# A nanobody interface on a Pseudomonas exonuclease

The nanobody covered a surface of a Pseudomonas exonuclease where helices and loops formed a hydrophobic patch, bordered by acidic and basic side chains. All structures and effects on binding came from computation, not experiment.

Target sequence: MVQNLIDKTGADEALLVFSDKVNWRKAVLPTYKHNRSKTVQPLLRSHLTAWAQETFPSISKPTLEGDDVCGILLTRARKFGEEIVVASIDKDFKTVPGHHYNFNTDTFFEVTEEEADYWHLYQTLMGDTTDGYSGCPGVGPVAAKRLLDKSPTWGTVVAAFDKAGLCEEEALVQARVARILRASDYDFKNQQVKLWTP

Starting nanobody: QVQLQESGGGLVEAGGSLRLSCLGSGLTFRFLFNGWFRQAPGKEREFVASISWFGGGTNYADSVKGRFTISRDNAKNTVYLQMSSLKPEDTAVYYCAGLDTELNEVWGQGTQVTVSS

Predicted starting complex, target first:
């Protein structure tokens, strides 16, 4: 599988990225991923992980999800003049600028910083009930796109929360947990997350 | 604690050559990316060249392409910047930097390169 991804993307090298067991988002919102059901694949996942780590270099970072490490690397590599492709099936990666490959849909796409910011605000409004963060009550996909297509700003998000009887601080909690980290969201010196601010 | 140390800077005539070295040391020394950056007086620090962990990917700023070559010697834990056809505009403090497998970003102290006309 990893060699097939290398062939499909035309990349010279591959790096495997894994999530840590501890998740920084639970300090921001304790219900984050609380409702995740267990799957049968824990043993199989451990076997596949051990095999992959023996074959290819890998990284994980304490308190970060794999998506966060990918987002940090994707946006930091540009500082080093490096172009990397994040290969992931996670649709939420449209909130991170850079080059992406979804190997489930066989789709290559590039996201600009402006597009990534738009989708970050969209995800803040929509939330993800399965992941334990609800977004803005009463705002569905059509309404979220309508609001943001008109004015893709934090003020638009706050106004939507206000209309739902929620304050900016509650909107900020949603925005923070919805944020896949970029290099700008990480303090490399102190090795810690910098919570997003509008 | 991982550290980077530059050497090889100095004064050189226009058209000349210099080789900068970046020696890595510390408990864990494996970088995903290594790069050279430079800062001229009164200007912001700018990217010069980079080399990937596996040594296969190199990138250069347009202003140095064809004149500068980045390379690495893993046995010596050293990254090199070979500079040729130097111009007065290349005068700057040159910094080595790296991003390691634990997301630590490490910078050297810098080495002065001065190109006289």
């Amino acid at each position: 599988m990893v060699q097939n991804l290398i062939d499909k993307t035309g990349a010279d090298e591959a790096l495997l990225v894994f999530s840590d067991k501890v998740n920084w988002r639970k300090a921001v919102l304790p219900t984050y991923k609380h409702n995740r059901s267990k799957t049968v694949q824990p043993l199989l996942r451990s076997h596949l992980t051990a095999w992959a780590q023996e074959t290819f270099p890998s990284i994980s970072k304490p308190t970060l999800e794999g998506d966060d490490v990918c987002g940090i690397l994707l946006t930091r590599a540009r500082k080093f003049g490096e172009e990397i492709v994040v290969a992931s099936i996670d649709k939420d990666f449209k909130t991170v600028p850079g080059h992406h490959y979804n190997f489930n849909t066989d789709t290559f796409f590039e996201v600009t910083e402006e597009e990534a910011d738009y989708w970050h605000l969209y995800q803040t409004l929509m939330g993800d009930t399965t992941d334990g963060y609800s977004g803005c009550p009463g705002v569905g996909p059509v309404a979220a796109k309508r609001l943001l297509d008109k004015s893709p700003t934090w003020g638009t998000v706050v106004a939507a929360f206000d209309k739902a009887g929620l304050c900016e601080e509650e909107a900020l909690v949603q925005a923070r947990v919805a944020r896949i980290l970029r290099a700008s969201d990480y303090d490399f010196k102190n090795q810690q997350v910098k919570l997003w601010t509008p | 604690q991982v550290q980077l140390q530059e050497s090889g800077g100095g004064l050189v005539e226009a058209g000349g050559s210099l080789r900068l070295s970046c020696l890595g040391s510390g408990l864990t020394f494996r970088f995903l990316f290594n790069g050279w950056f430079r800062q001229a007086p009164g200007k912001e620090r700018e990217f010069v060249a980079s080399i990937s962990w596996f040594g296969g990917g190199t990138n250069y700023a347009d202003s140095v392409k064809g004149r500068f070559t980045i390379s690495r010697d893993n046995a010596k834990n050293t990254v090199y910047l070979q500079m040729s056809s130097l111009k007065p505009e290349d005068t700057a403090v040159y910094y080595c930097a790296g991003l390691d497998t634990e997301l630590n970003e490490v910078w050297g102290q810098g080495t002065q390169v001065t190109v006289s006309s």

Numbering ran sequentially along each chain, without an antibody scheme. Target F80 lay among binder F33, F37, F47, A97 and L99. The binder's CDR2 loop faced target E13 and E82, while CDR3 reached target I59, I72, L73, R76 and K79. Each step edited the best design so far, called the parent sequence.

## CDR2 and the middle of CDR3

Step 1 was S52->R + F54->Y + N59->E + L103->R. Binder S52 had hydrogen-bonded to target E13, F54 had touched target E13 and P57, and N59 had hydrogen-bonded to target G81 and E82. Binder L103 had nestled among target I59, K61, I72, L73 and Y186. The predicted effect was negative. No reliable pose emerged, possibly because arginine brought charge into a largely hydrophobic pocket and glutamate faced an acid.

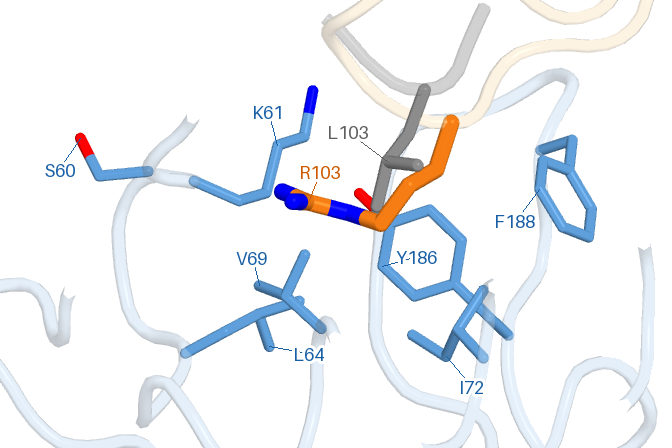
L103->R is shown near target K61, I72 and Y186, with the old side chain gray, the new one orange and target residues blue. These views use one predicted model apiece and draw its polar contacts as dashes; some don't hold up in repeat predictions, and the text doesn't count them.

Step 2 made S50->I + S52->D + G98->S. Binder S50 had hydrogen-bonded to target E82 and the F80 backbone, and S52 to target E13, while G98 had grazed target F80. This combination also had a negative predicted effect. The binder's placement was uncertain, but isoleucine could not have kept serine's hydrogen bonds, and aspartate may have repelled the nearby acids.

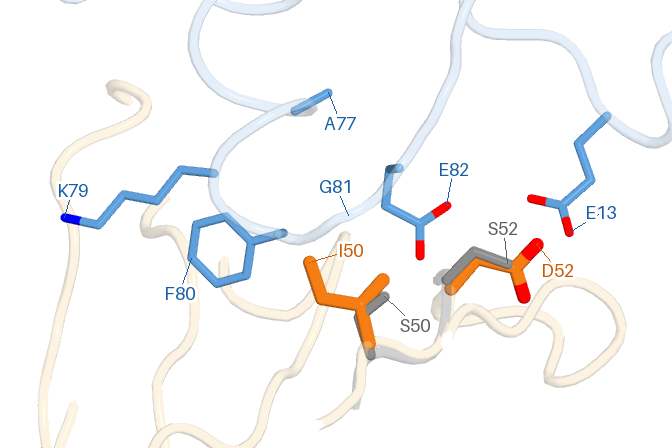
S50->I + S52->D is shown with target E13, F80 and E82.

In step 3, S50->G + S52->G + E102->M + L103->W replaced the same serines, the pocket leucine and binder E102, whose backbone had bonded to target K61. The predicted effect was negative, leaving the starting design as the parent sequence. No new contacts could be trusted. Loss of the serine hydroxyls and crowding by tryptophan were both plausible causes.

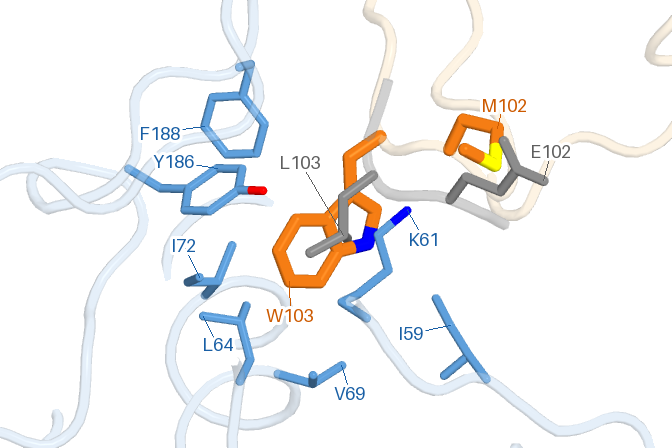
E102->M + L103->W is shown with target I59, K61, I72 and Y186.

Step 4 was the single edit G55->S, where glycine had only brushed target E13. Its predicted effect was large and positive, and the variant became the parent sequence. Binder S55 rested against target D12, and binder L32 gained contact with target L73. A small polar side chain probably suited this acidic edge, and may also have steadied the loop.

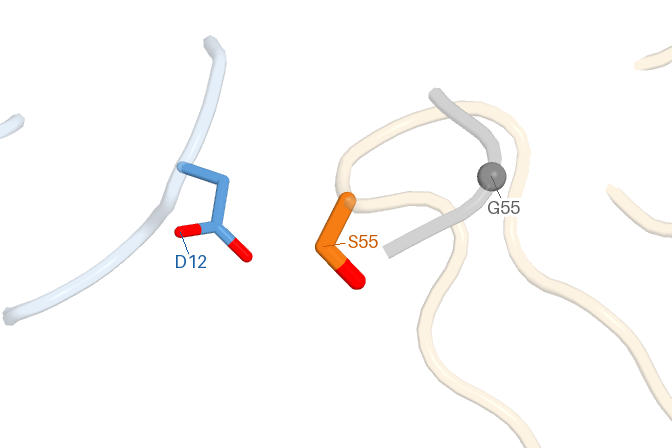
G55->S is shown beside target D12.

Step 5, T101->E, changed a residue that had made marginal contact with target I59. The predicted effect was strongly negative, and no dependable pose was found. Losing so slight a contact hardly explained this, but placing a carboxylate beside a hydrophobic surface may have been costly.

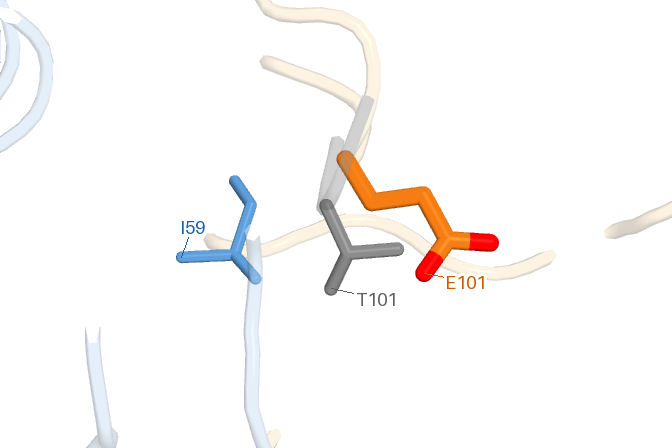
T101->E is shown beside target I59.

## Around target F80 and L15

Step 6 combined G35->I + S50->P + S52->E + L103->F. In the parent sequence, G35 had skimmed target F80, and S52 had by now only grazed target E82. Binder S50 had retained its hydrogen bonds and L103 its pocket. A large negative effect was predicted. With the pose unresolved, the cause could have been added bulk, a strand distorted by proline, or repulsion from target E82.

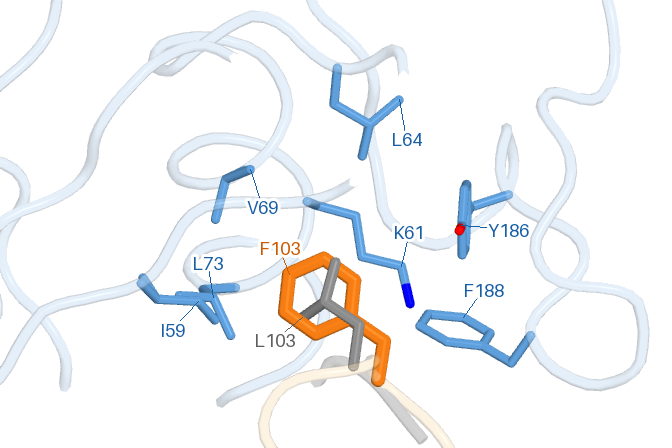
L103->F is shown among target I59, K61, L73 and Y186.

Step 7 was L32->I + S52->M + S55->L + G98->Q. Binder L32 had touched target L15 and L73, and S55 target D12, while S52 and G98 had lightly met target E82 and F80, respectively. The predicted effect came out negative. Binder I32 kept the leucine's partners, M52 lay against target E82, and Q98 remained marginal. Binder L55 touched target E13 and bonded to it through the backbone, but L103 lost target L73. That loss, or nonpolar side chains beside acids, may have outweighed the gains.

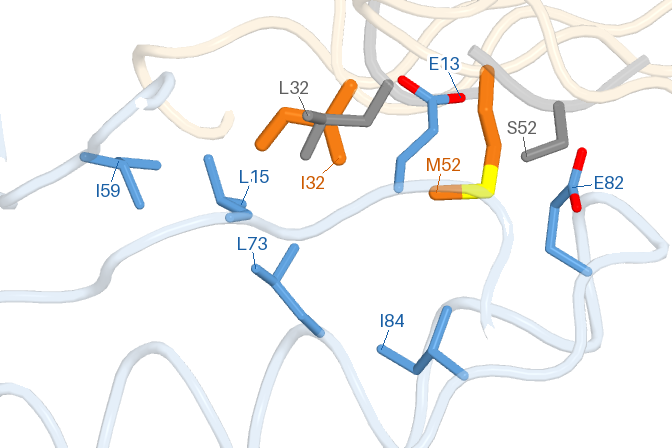
L32->I + S52->M is shown with target L15, L73 and E82.

Step 8 revisited binder L32 and S55 with L32->I + S55->M + L99->K + E105->R. Binder L99 had contacted target R76, F80 and F188, and E105 had formed salt bridges with target R76 and K79. The predicted effect was negative by a wide margin. The complex could not be modelled reliably, perhaps because the new positive charges faced an already basic patch.

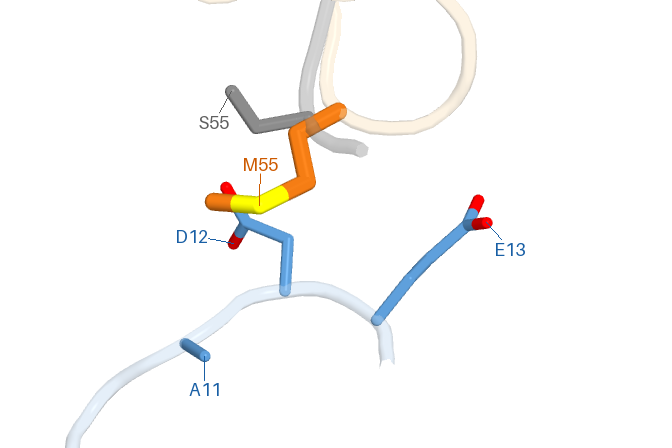
S55->M is shown near target A11, D12 and E13.

Step 9 introduced L32->M + S50->R + G98->F. Binder L32 had leaned on target L15 and L73, S50 had bonded to target F80 and E82, and G98 had just reached target F80. Again the predicted effect was strongly negative. No clear pose resulted, and there may have been too little room for large side chains around target F80.

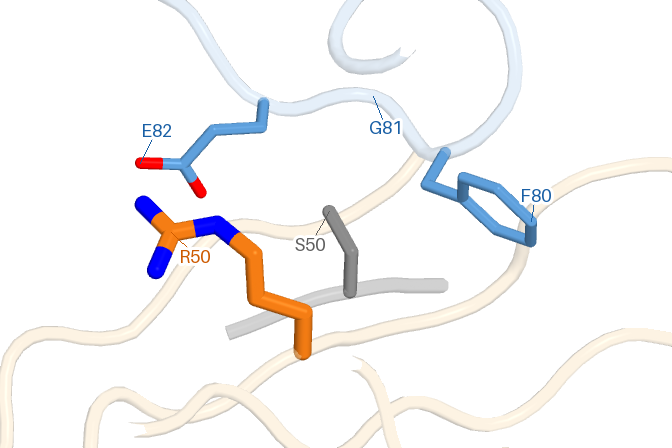
S50->R is shown with target F80, G81 and E82.

## The acidic edge and the CDR3 contacts

Step 10 was S52->R + T101->Y + N104->R. Binder S52 and T101 had made glancing contacts with target E82 and I59, respectively, and N104 had hydrogen-bonded to target Q191. The predicted effect was positive, and all three edits were carried forward. Binder R52 formed salt bridges with target D12, E13 and E82, Y101 met target P57, and R104 lay against target Q191. Binder S55 exchanged target D12 for a hydrogen bond to E13, and binder N59 lost its bond to target G81. Charge pairing was a likely contributor, though no edit was isolated. The same arginine had appeared in step 1, where its companions may have masked a benefit.

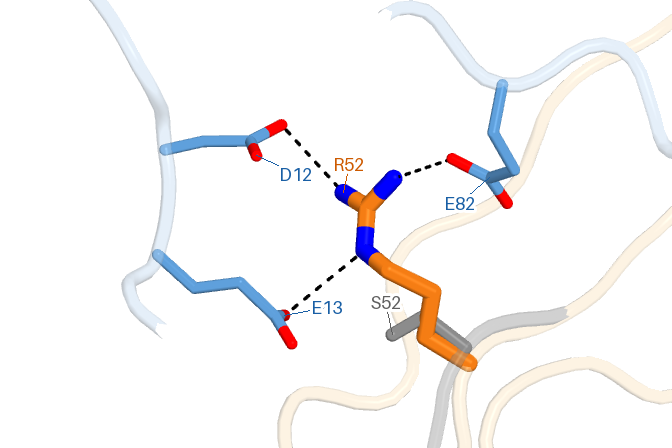
S52->R is shown with target D12, E13 and E82.

Step 11 made L32->N + R52->S + L103->Y + E105->D. Binder L32 had touched target L15, L103 had occupied its pocket, and R52 and E105 had supplied salt bridges. The edits had a large negative predicted effect and left the pose uncertain. Added polarity at hydrophobic sites, loss of the arginine and the shorter reach of aspartate could each have contributed.

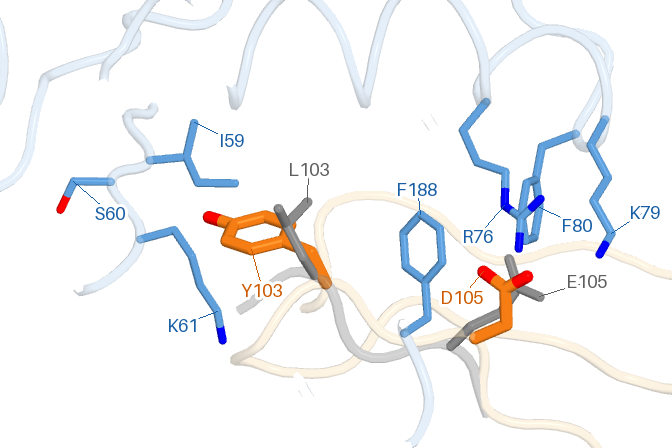
L103->Y + E105->D is shown with target I59, K61, R76 and K79.

Step 12 was R30->N + S55->T + L99->R + L103->M. Binder R30 had lacked a steady partner, S55 had bonded to target E13, L99 had touched target F80 and F188, and L103 had sat in the pocket. Here too the predicted effect was strongly negative. Contacts could not be assigned, although arginine near target R76 might have been repelled, as suggested for lysine in step 8.

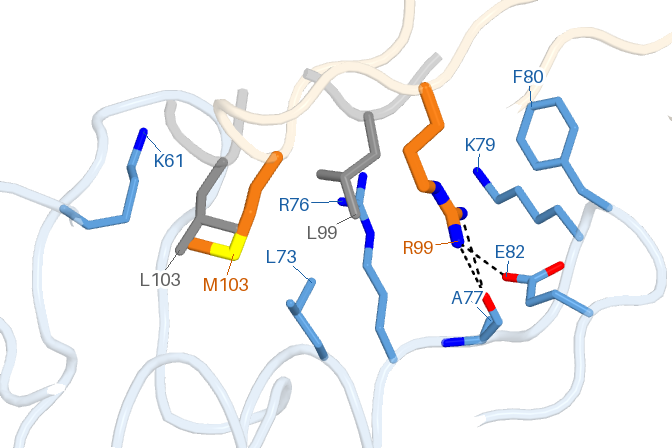
L99->R + L103->M is shown with target K61, L73, R76 and F80.

## The hydrophobic patch and target P57

In step 13, L32->F + Y101->V + L103->I replaced residues that had touched target L15, target P57 and the pocket, respectively. The predicted effect was large and negative. Binder F32 spread over target L15, I59 and L73, while V101 lost target P57 and only grazed target I59. Binder I103 reached target Y186 and F188 but lost I72 and L73. Leucine's shape may therefore have mattered beyond its hydrophobicity, although the other edits could also have been responsible.

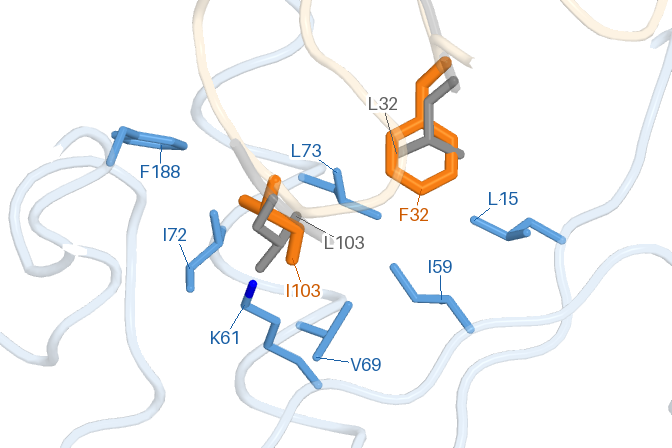
L32->F + L103->I is shown with target L15, I59, I72 and L73.

Step 14 combined R30->G + L32->I + F54->R + L99->I. Binder R30 had made no lasting contact, L32 had touched target L15, F54 target P57, and L99 target F80 and F188. A positive effect was predicted, and this variant became the parent sequence. Binder G30 stayed free and R54 kept target P57, while I32 added target L73 and I99 added target R76. Binder F33 gained target L73 and I84, and N59 regained its bond to target G81, though R52 lost its salt bridge to target E13. Closer hydrophobic packing was a plausible reason, but no single edit could be credited.

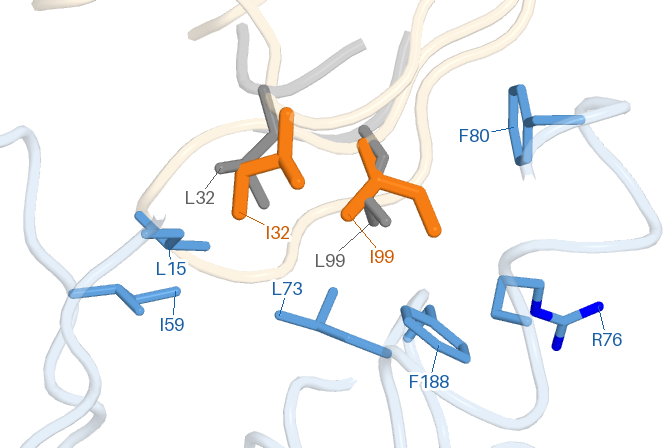
L32->I + L99->I is shown with target L15, L73, R76 and F80.

Step 15 was S50->E + N59->S + Y101->F + L103->I. Binder S50 and N59 had bonded to target E82 and the neighbouring backbone, Y101 had covered target L15 and P57, and L103 had filled the pocket. The predicted effect was heavily negative, with no trustworthy pose. Glutamate may have repelled target E82, and isoleucine may again have fitted the pocket poorly.

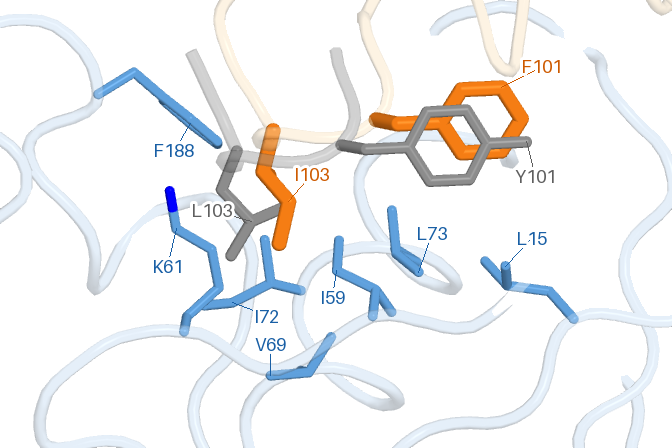
Y101->F + L103->I is shown with target L15, I59, I72 and L73.

Step 16 made G35->A + R54->K + E102->D. Binder G35 had brushed target F80, R54 had touched target P57, and the E102 backbone had bonded to target K61. The predicted effect was negative, so the parent sequence stood. Binder A35 pressed against target F80, K54 and D102 kept the old contacts, and R52 regained its salt bridge to target E13. However, binder F33, N59 and I99 lost packing against target L73, G81 and F188, respectively, suggesting a small, unfavourable shift across the interface.

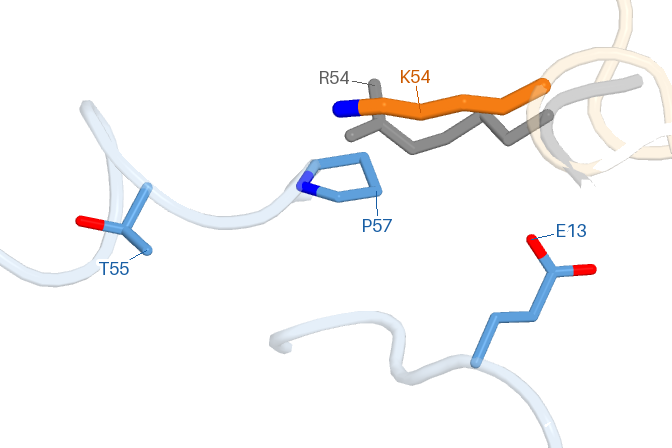
R54->K is shown with target E13, T55 and P57.

## The whole interface

The best design came from step 14, and its predicted effect relative to the start was large and positive. It carried R30->G + L32->I + S52->R + F54->R + G55->S + L99->I + T101->Y + N104->R.

Final nanobody: QVQLQESGGGLVEAGGSLRLSCLGSGLTFGFIFNGWFRQAPGKEREFVASIRWRSGGTNYADSVKGRFTISRDNAKNTVYLQMSSLKPEDTAVYYCAGIDYELREVWGQGTQVTVSS

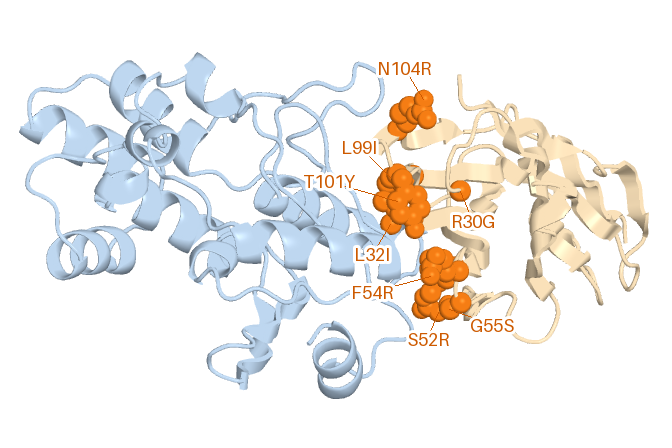
The final complex is shown with the target pale blue, the binder pale orange and side chains that differ from the start as orange spheres.

The predictions favoured a closely fitted hydrophobic centre. Binder F33, F37, F47, A97 and I99 surrounded target F80, I32 met target L15 and L73, and Y101 covered target L15 and P57. Leucine was favoured at binder position 103, against target I72 and L73, since every variant replacing it fared worse.

Around that centre, the predictions favoured complementary charges and small hydrogen-bonding side chains. Binder R52 faced target D12 and E82, and E105 faced target R76 and K79. Binder S50 and N59 bonded to target F80 through E82, and S55 to target E13.

They disfavoured acids at binder positions 50, 52 and 101, positive charges at 99 and 105, and anything tried that was larger than glycine at 35 and 98 or serine at 50 and 55. Only G55->S and T101->E were tested alone, so the other preferences remained inferences from grouped edits and modelled contacts.